Mutating a nanobody against a Tardiphaga DUF6894 protein

The target was a DUF6894 domain-containing protein from Tardiphaga.

Target sequence: MPRFHFPIVDGTKLDDLIGVELRNEEQAKKQAELIAHQLALIQASKDARNVVVIDEDGDEVHKVPF

Starting nanobody, numbered sequentially along the chain: QVKLEESGGGLVQAGRSLRLSCAASEHLLSLLSMGWFRQAPGKERESVAVILIRQGYTSYADSVKGRFTISRDNAKKTLYLQMNSLKPEDTAVYYCAAIGPGSPEYDSWGQGTQVTVSS

Computed backbone of the complex, before any changes:
């Protein structure tokens, strides 16, 4: 299974160095949406804050604001 | 499914502090996220604090910002909630919850620990 990473980027970067194995890119996008949704439920409005999806080649393949 | 067990609740006077602990049956780094939730009598359960385990990102409800701190100790497989400057409005059953890898929701919940803040 490919491994994906979900750093948080809001002007600075909090890395997800370990990541998680997920079946495919679609499942990684869904996990990023879940993370963003949970953070948005707790926090006030978001501007330049994103959950980013990094694939195992190190490429950014998706981002979700929260 | 990770098993979660809360402790540290009790009766405390307003203005005082408590620290809640949540022991997990699995290494925390295998989890996406953990959080503390609370439910007061007659109210819906609400999010209090969340931590993204791998990133270390924390987030708090407005009502507890500046008073509560979420943290964890990966070696002890334990999540904490430090609750300072407690108010009667903080009275609730507090729950620890976790989201496993690939899970679409909080799929593991503790049984809860009662926190009662008297004036």
């Amino acid at each position: 299974m490919p491994r994906f990473h979900f750093p948080i980027v809001d002007g600075t970067k909090l890395d997800d160095l370990i990541g998680v194995e997920l079946r495919n890119e679609e499942q990684a996008k869904k996990q990023a949406e879940l993370i963003a949704h949970q953070l948005a439920l707790i926090q006030a409005s978001k501007d330049a804050r994103n959950v980013v999806v990094i694939d195992e080649d190190g490429d950014e393949v998706h981002k979700v604001p929260f | 499914q990770v098993k979660l067990e809360e402790s540290g609740g009790g009766l405390v006077q307003a203005g005082r502090s408590l620290r809640l602990s949540c022991a997990a049956s699995e290494h925390l780094l295998s989890l996406l996220s953990m959080g503390w939730f609370r439910q007061a009598p007659g109210k819906e359960r609400e999010s209090v604090a969340v931590i993204l385990i791998r990133q270390g990102y924390t987030s708090y409800a407005d009502s507890v910002k500046g008073r509560f701190t979420i943290s964890r100790d990966n070696a002890k497989k334990t999540l904490y909630l430090q609750m300072n400057s407690l108010k009667p409005e903080d009275t609730a059953v507090y729950y620890c919850a976790a989201i496993g890898p690939g899970s679409p929701e909080y799929d593991s919940w503790g049984q809860g620990t009662q926190v009662t803040v008297s004036s």

All structures and binding outcomes here were computed, and none was measured in an experiment.

The first variant put S103Y into CDR3 of the starting nanobody, which served as the template. Predicted binding was unchanged. Serine had only grazed the target's helical L34, and the much larger tyrosine did no more. The binder's Y57 lost its hydrogen bond to target Q43 at no evident cost. The template stayed as it was.

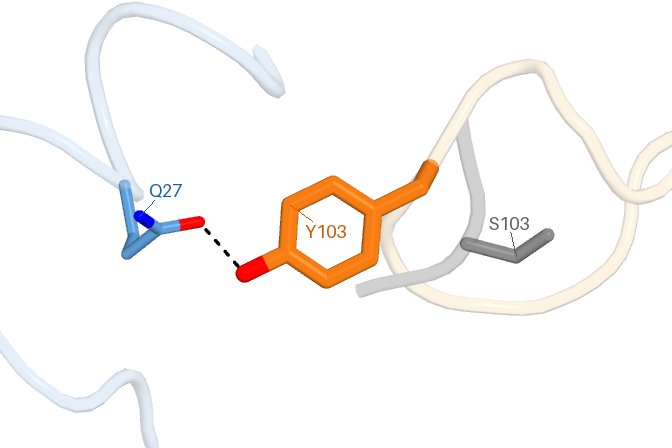
S103Y beside target Q27, with the old side chain in gray, the new one in orange and target residues in blue. Here and below, any dashes link polar atoms that lie close in one sampled model; the text follows the consensus of the predictions, so the two can differ.

P104L, at the next CDR3 position, also left predicted binding unchanged. Leucine, like proline, made only glancing contact with target L34. Binder Y57 gained contact with target D10 and gave up its hydrogen bond to Q43. The mutation was not kept.

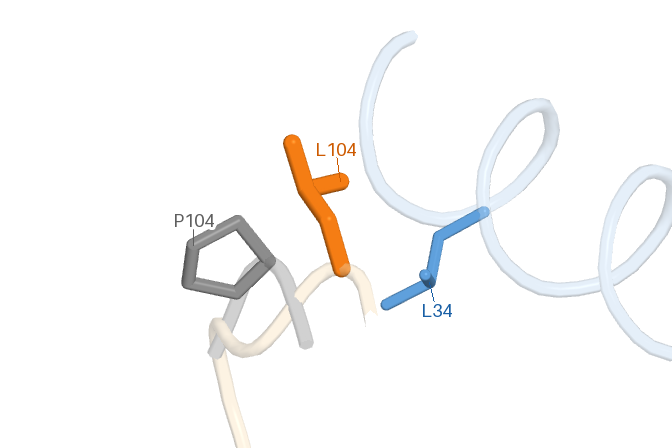
P104L with target L34.

With S103V, predicted binding was again unchanged, and the template was retained. Valine brushed target L34 just as serine and tyrosine had, suggesting that side chains here had little target surface within reach.

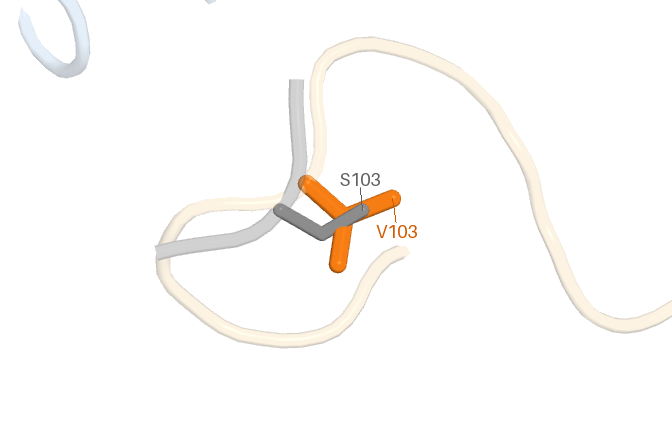
S103V, with no target residue near enough to be drawn.

Pairing L32F in CDR1 with R54Y in CDR2 reduced predicted binding. In the template, L32 lay against the target's helical Q31 and I35, while R54 ran along loop residues D16, I18, G19 and V20 and formed a salt bridge with D16. The variant could not be placed reliably and was dropped. Tyrosine cannot supply arginine's charge, and phenylalanine may have crowded the helix, but their effects could not be separated.

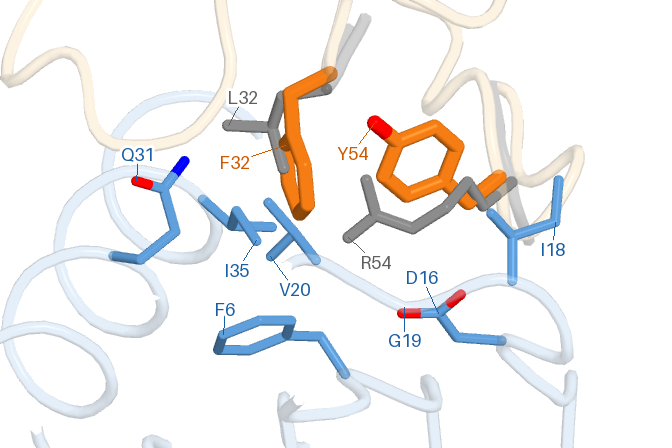
R54Y and L32F with target D16, I18, G19, V20, Q31 and I35.

The combination of L32P in CDR1 and Y57I in CDR2 reduced predicted binding too. Y57 had touched target I8, L14, L39 and F66 and hydrogen-bonded to Q43. Isoleucine lacks both the broad ring and the hydroxyl, and proline could have distorted CDR1 where L32 met the helix. With no dependable pose to check either explanation, the template stood.

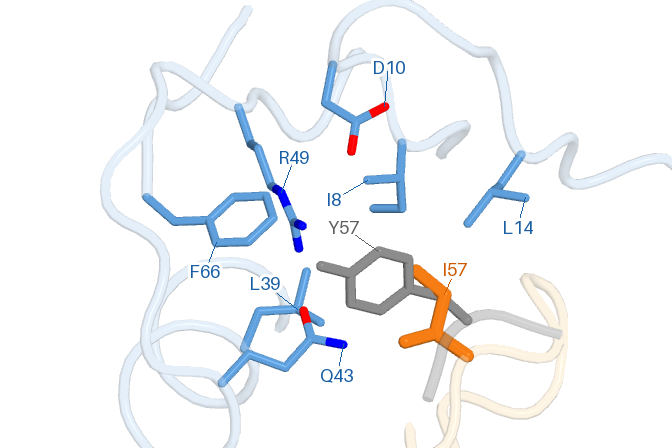
Y57I with target I8, L14, L39, Q43 and F66.

Two CDR3 mutations, I99G and S103G, together improved predicted binding. I99 had rested on target L34 and Q38, whereas G99 hardly reached Q38. G103 traded serine's faint contact with L34 for a backbone hydrogen bond to Q38. Elsewhere, binder L32 reached L34, S33 hydrogen-bonded to Q38, and framework S47 bonded to the backbone of L41, although Y57 lost its bond to Q43. Removing side chains may have let the binder settle closer to the helix. Neither glycine could be credited alone, and the pair became the new template.

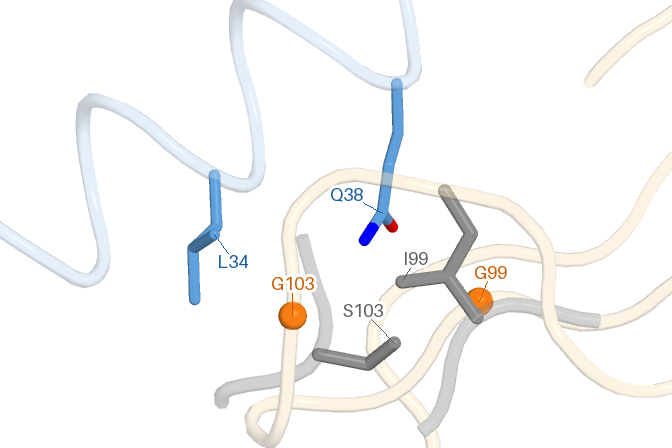
I99G and S103G with target L34 and Q38, the old binder laid onto the new pose.

Next came R54L with Q55V, both in CDR2, and predicted binding was greatly reduced. R54 had held the salt bridge to target D16 and now also a hydrogen bond to Q31. Q55 had bonded to the backbone of target F6 while touching I8 and D16. Nonpolar side chains can make none of these bonds, which plausibly explained why no trustworthy pose emerged. The variant was discarded.

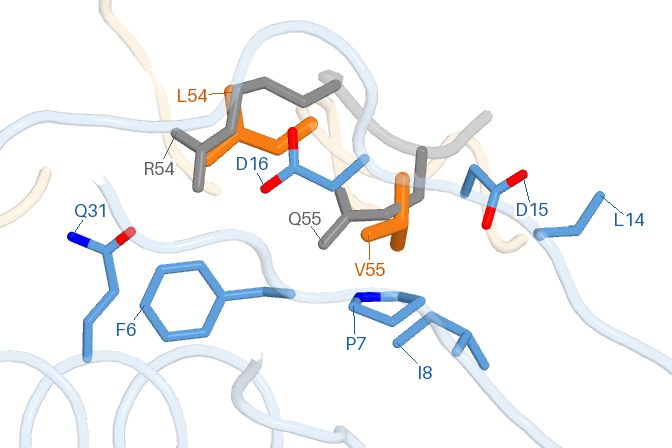
R54L and Q55V overlaid on the template's pose, with target F6, I8, D16 and Q31.

G99H, alone in CDR3, reduced predicted binding. Histidine made more contact than glycine, lying against target L34 and Q38 and hydrogen-bonding to Q38. However, binder L32 lost L34 and I35, and S47 lost its bond to the L41 backbone. Bulk at 99 seemed to hold other residues off the helix, a reading that also fitted the original isoleucine. Glycine stayed.

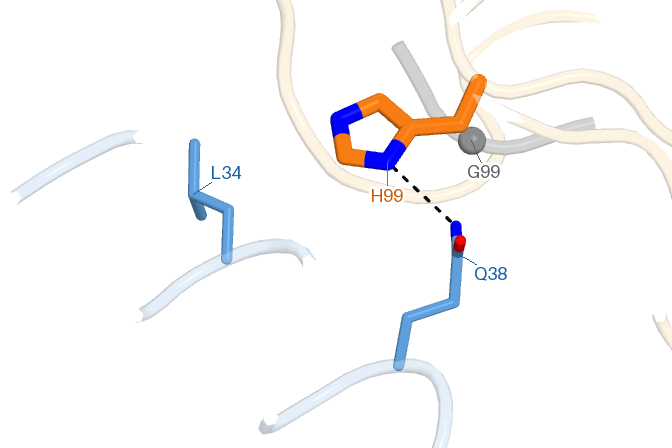
G99H with target L34 and Q38.

When L32F in CDR1 was combined with R54G in CDR2, predicted binding was sharply reduced. L32 had by then been nestled against target Q31, L34 and I35, where a rigid ring might not fit. Glycine removed the entire side chain that paired with target D16. The variant's placement was too uncertain to apportion the loss, and it was set aside.

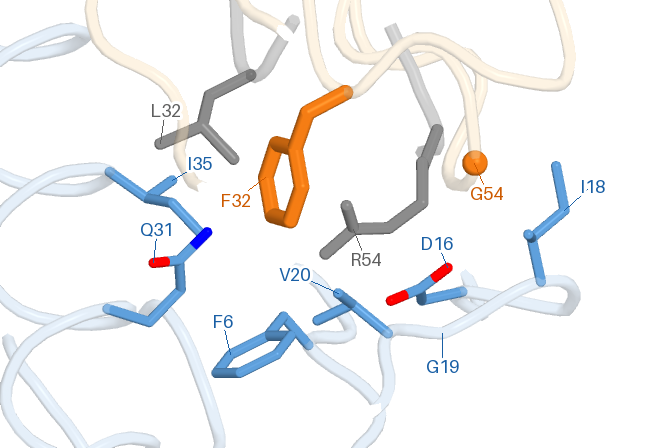
R54G and L32F with target D16, G19, V20, Q31 and I35.

The single CDR2 mutation L52V improved predicted binding. Valine touched the same hydrophobic target residues as leucine, I8 in a loop and the helical I35 and L39, and binder S33 added close contact with Q38. The contacts explained little of the gain, though a shorter side chain may have fitted this patch more snugly. This variant became the template.

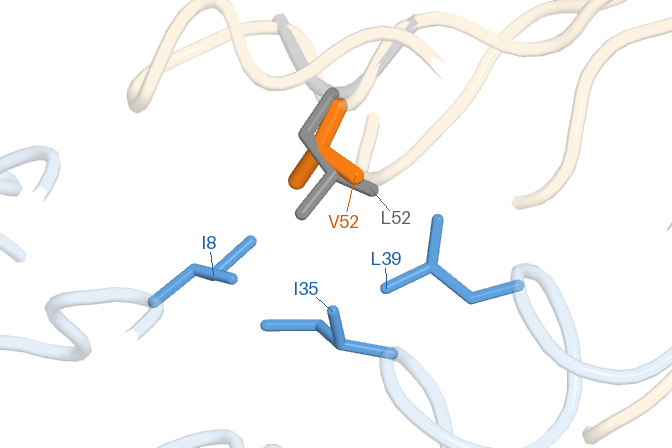
L52V with target I8, I35 and L39.

Predicted binding was greatly reduced by L32K in CDR1 together with G100K in CDR3. L32 had covered target Q31, L34 and I35, and G100 had been just within reach of L34 and Q38. No reliable complex was modelled. Long, charged side chains probably suited this close, partly hydrophobic stretch of helix poorly, and neither lysine was kept.

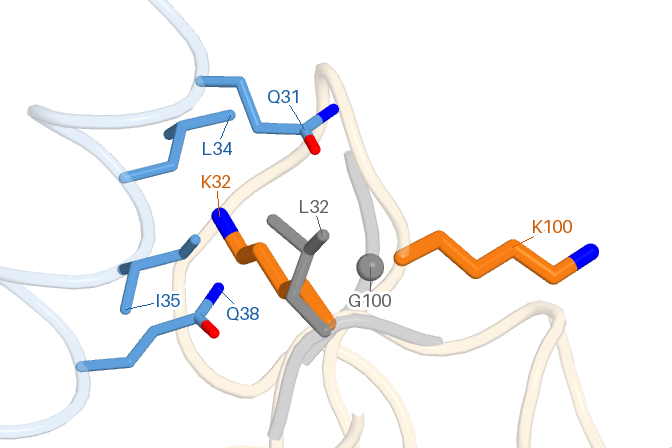
L32K and G100K overlaid on the template's pose, with target Q31, L34, I35 and Q38.

A variant carrying R54Q and S59L, both in CDR2, showed reduced predicted binding. Q54 hydrogen-bonded to target D16 and the G19 backbone and touched I18, but the salt bridge and the bond to Q31 were gone, as was binder L29's contact with I18. L59 exchanged serine's hydrogen bond to target Q43 for contact with L39, I42 and R49. The lost charge pair was a plausible cause, since a neutral amide only partly replaces it. The template was left alone.

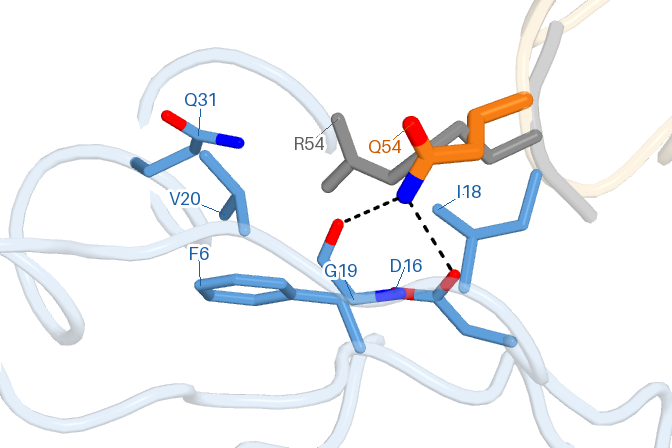
R54Q with target D16, I18, G19, V20 and Q31.

S59L was then paired with S33G in CDR1, and predicted binding was improved. L59 spread over target L39, I42, Q43 and R49, offering a nonpolar surface that serine lacked. G33 bonded to target Q38 through its backbone, replacing serine's side-chain bond. Binder Y60 gained a backbone hydrogen bond to Q43, and E105 gained one to Q38 along with close contact. Meanwhile, G103 lost its bond to Q38, and P104 left L34 and H37. Both mutations entered the template, with their separate shares unknown. The result pointed toward R54Q as the liability in the preceding variant.

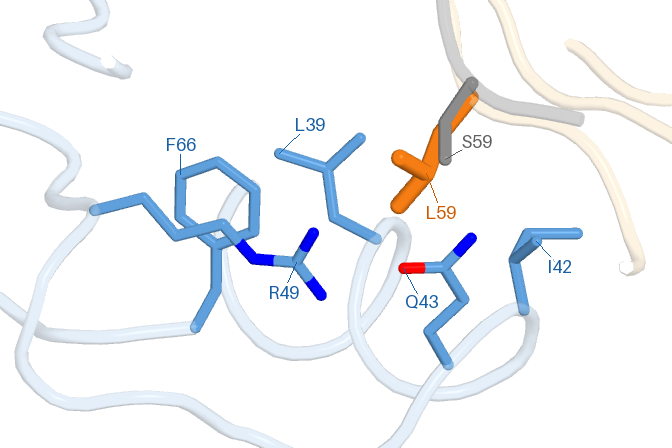
S59L with target L39, I42, Q43 and R49.

Y57W in CDR2 with G103D in CDR3 strongly reduced predicted binding. Y57 had sat among target I8, D10, L14, L39 and F66, now hydrogen-bonding to D10, while G103 only skimmed L34. Tryptophan may have been too large for that site, and aspartate may have restricted the CDR3 backbone. The variant had no credible pose and was not carried forward.

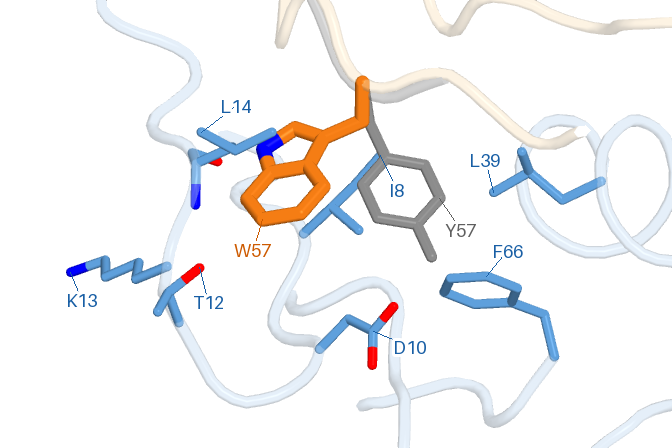
Y57W overlaid on the template's pose, with target I8, D10, L14, L39 and F66.

For R54N in CDR2 plus P101G in CDR3, predicted binding was much reduced. Asparagine is neutral and far shorter than the arginine that had linked target D16 and Q31. P101 had made only slight contact with Q31 and L34, but its ring may have stiffened the loop. The binder's position became uncertain, and the template was retained.

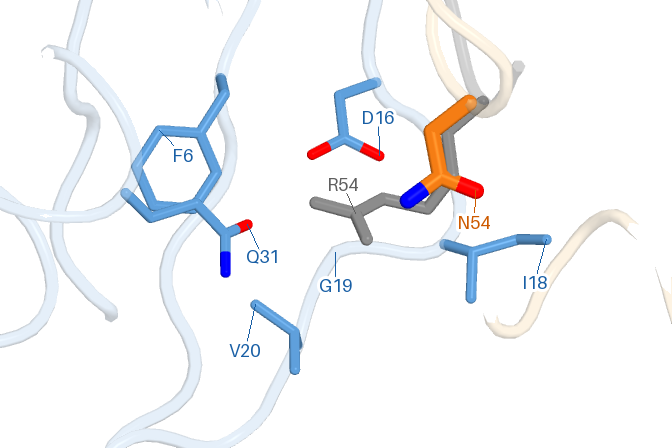
R54N overlaid on the template's pose, with target D16, V20 and Q31.

Introducing L59F in CDR2 and Y106R in CDR3 greatly reduced predicted binding. L59 had fitted against target L39, I42, Q43 and R49. Y106 had lain on the helical Q38 and L41 and hydrogen-bonded to the Q38 backbone. Phenylalanine might have overfilled the first site, and arginine put a charge beside a leucine at the second. No dependable pose distinguished these possibilities, and both were dropped.

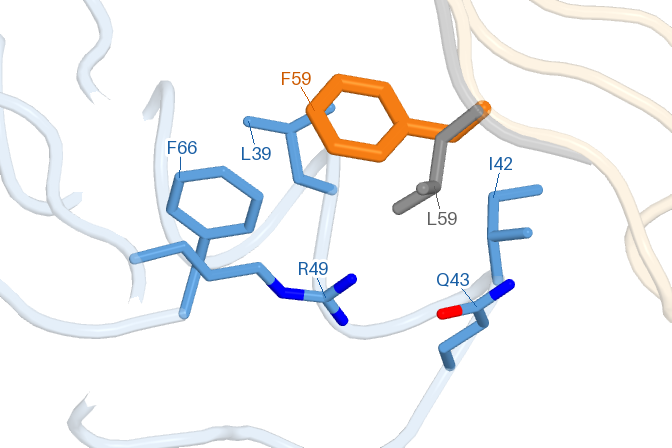
L59F overlaid on the template's pose, with target L39, I42, Q43 and R49.

E105P, a single CDR3 mutation, left predicted binding greatly reduced. Glutamate had rested against target H37 and Q38, hydrogen-bonding to H37 through its side chain and to Q38 through its backbone. Proline kept only the contact with Q38, and binder R54 also lost its bond to Q31. Proline has neither a carboxylate nor a backbone NH and constrains the loop, all of which could have contributed. E105 was kept.

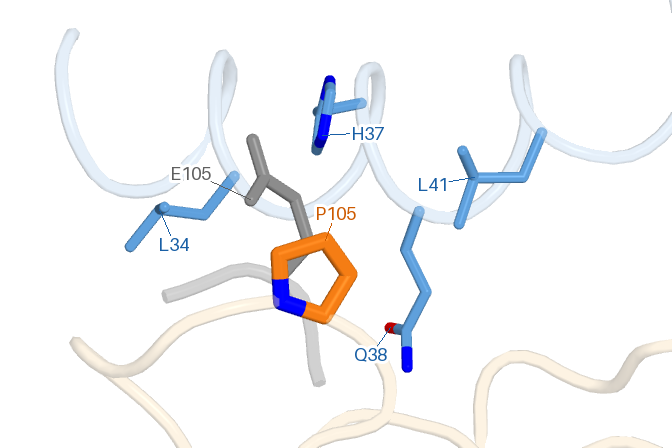
E105P with target L34, H37, Q38 and L41.

With G33N in CDR1 and Y57F in CDR2, predicted binding was severely reduced. G33 had approached target Q38 closely enough for a backbone hydrogen bond, perhaps leaving little room for asparagine. Phenylalanine preserved the ring of Y57 but lacked the hydroxyl for bonding to target D10. The variant could not be positioned with confidence, so the cause stayed unresolved and the template remained.

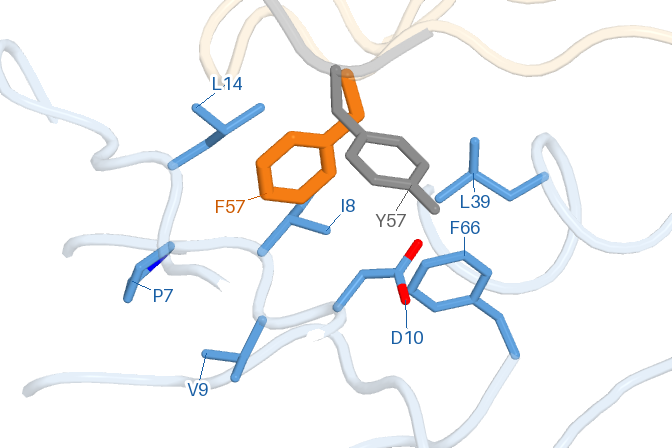
Y57F overlaid on the template's pose, with target I8, D10, L14, L39 and F66.

The CDR1 pair L29A and G33S reduced predicted binding. L29 had touched I18 in a target loop, whereas alanine made no lasting contact. The restored S33 touched and hydrogen-bonded to target Q38, but binder E105 lost its contact and backbone bond to that residue. Serine may have competed with E105 for Q38, though losing the leucine could have mattered as much. Neither mutation was adopted.

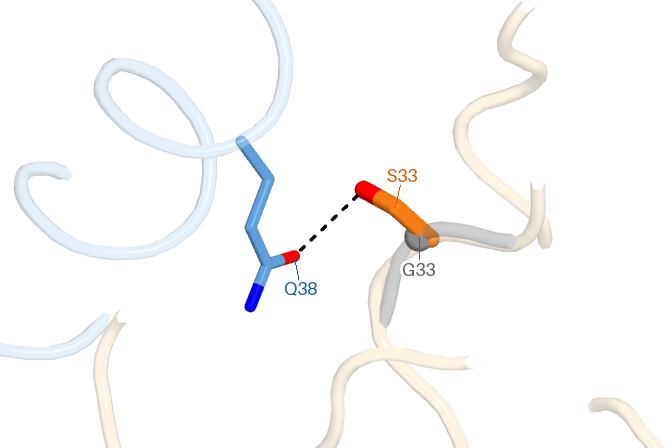
G33S with target Q38.

The best design was therefore the template carrying S33G, L52V, S59L, I99G and S103G. Its predicted binding was greatly improved over the start, with moderate confidence in the modelled interface.

Final nanobody: QVKLEESGGGLVQAGRSLRLSCAASEHLLSLLGMGWFRQAPGKERESVAVIVIRQGYTLYADSVKGRFTISRDNAKKTLYLQMNSLKPEDTAVYYCAAGGPGGPEYDSWGQGTQVTVSS

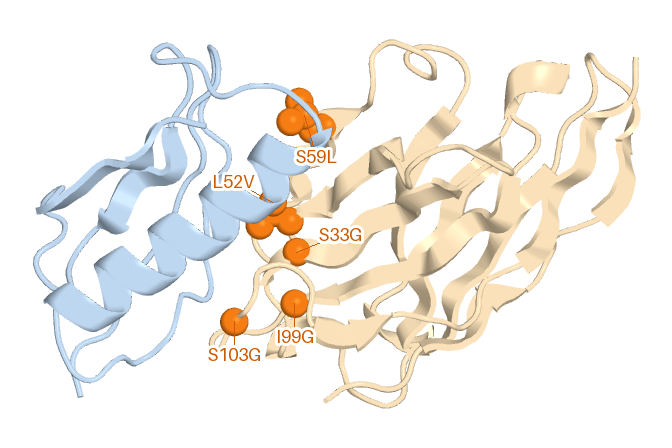
The whole final complex, with the target in pale blue, the binder in pale orange and side chains that differ from the start as orange spheres.

Against the target's helix, the predictions favored a close approach centered on Q38. Glycines at binder positions 33, 99 and 103 appeared to allow this, while E105 bonded to target H37 and Q38, and Y106 met Q38 and L41. The hydrophobic surface suited modest aliphatic side chains, with binder L32 on L34 and I35, V52 on I8, I35 and L39, V50 on I42, and L59 on L39 and I42. Binder S47 and Y60 added hydrogen bonds to the L41 backbone and to Q43.

At the target's loops, the predictions favored a long, positive R54 paired with D16, a polar Q55 bonded to the F6 backbone, and L29 against I18. They also favored Y57, with its ring among I8, L14 and F66 and its hydroxyl toward D10. Every variant replacing binder L32, R54 or Y57 had reduced predicted binding, although each carried a second mutation. The clearest things to avoid, from single mutations, were histidine's bulk at 99 and proline at 105, and the larger side chains tried alone at 103 and 104 brought no predicted gain.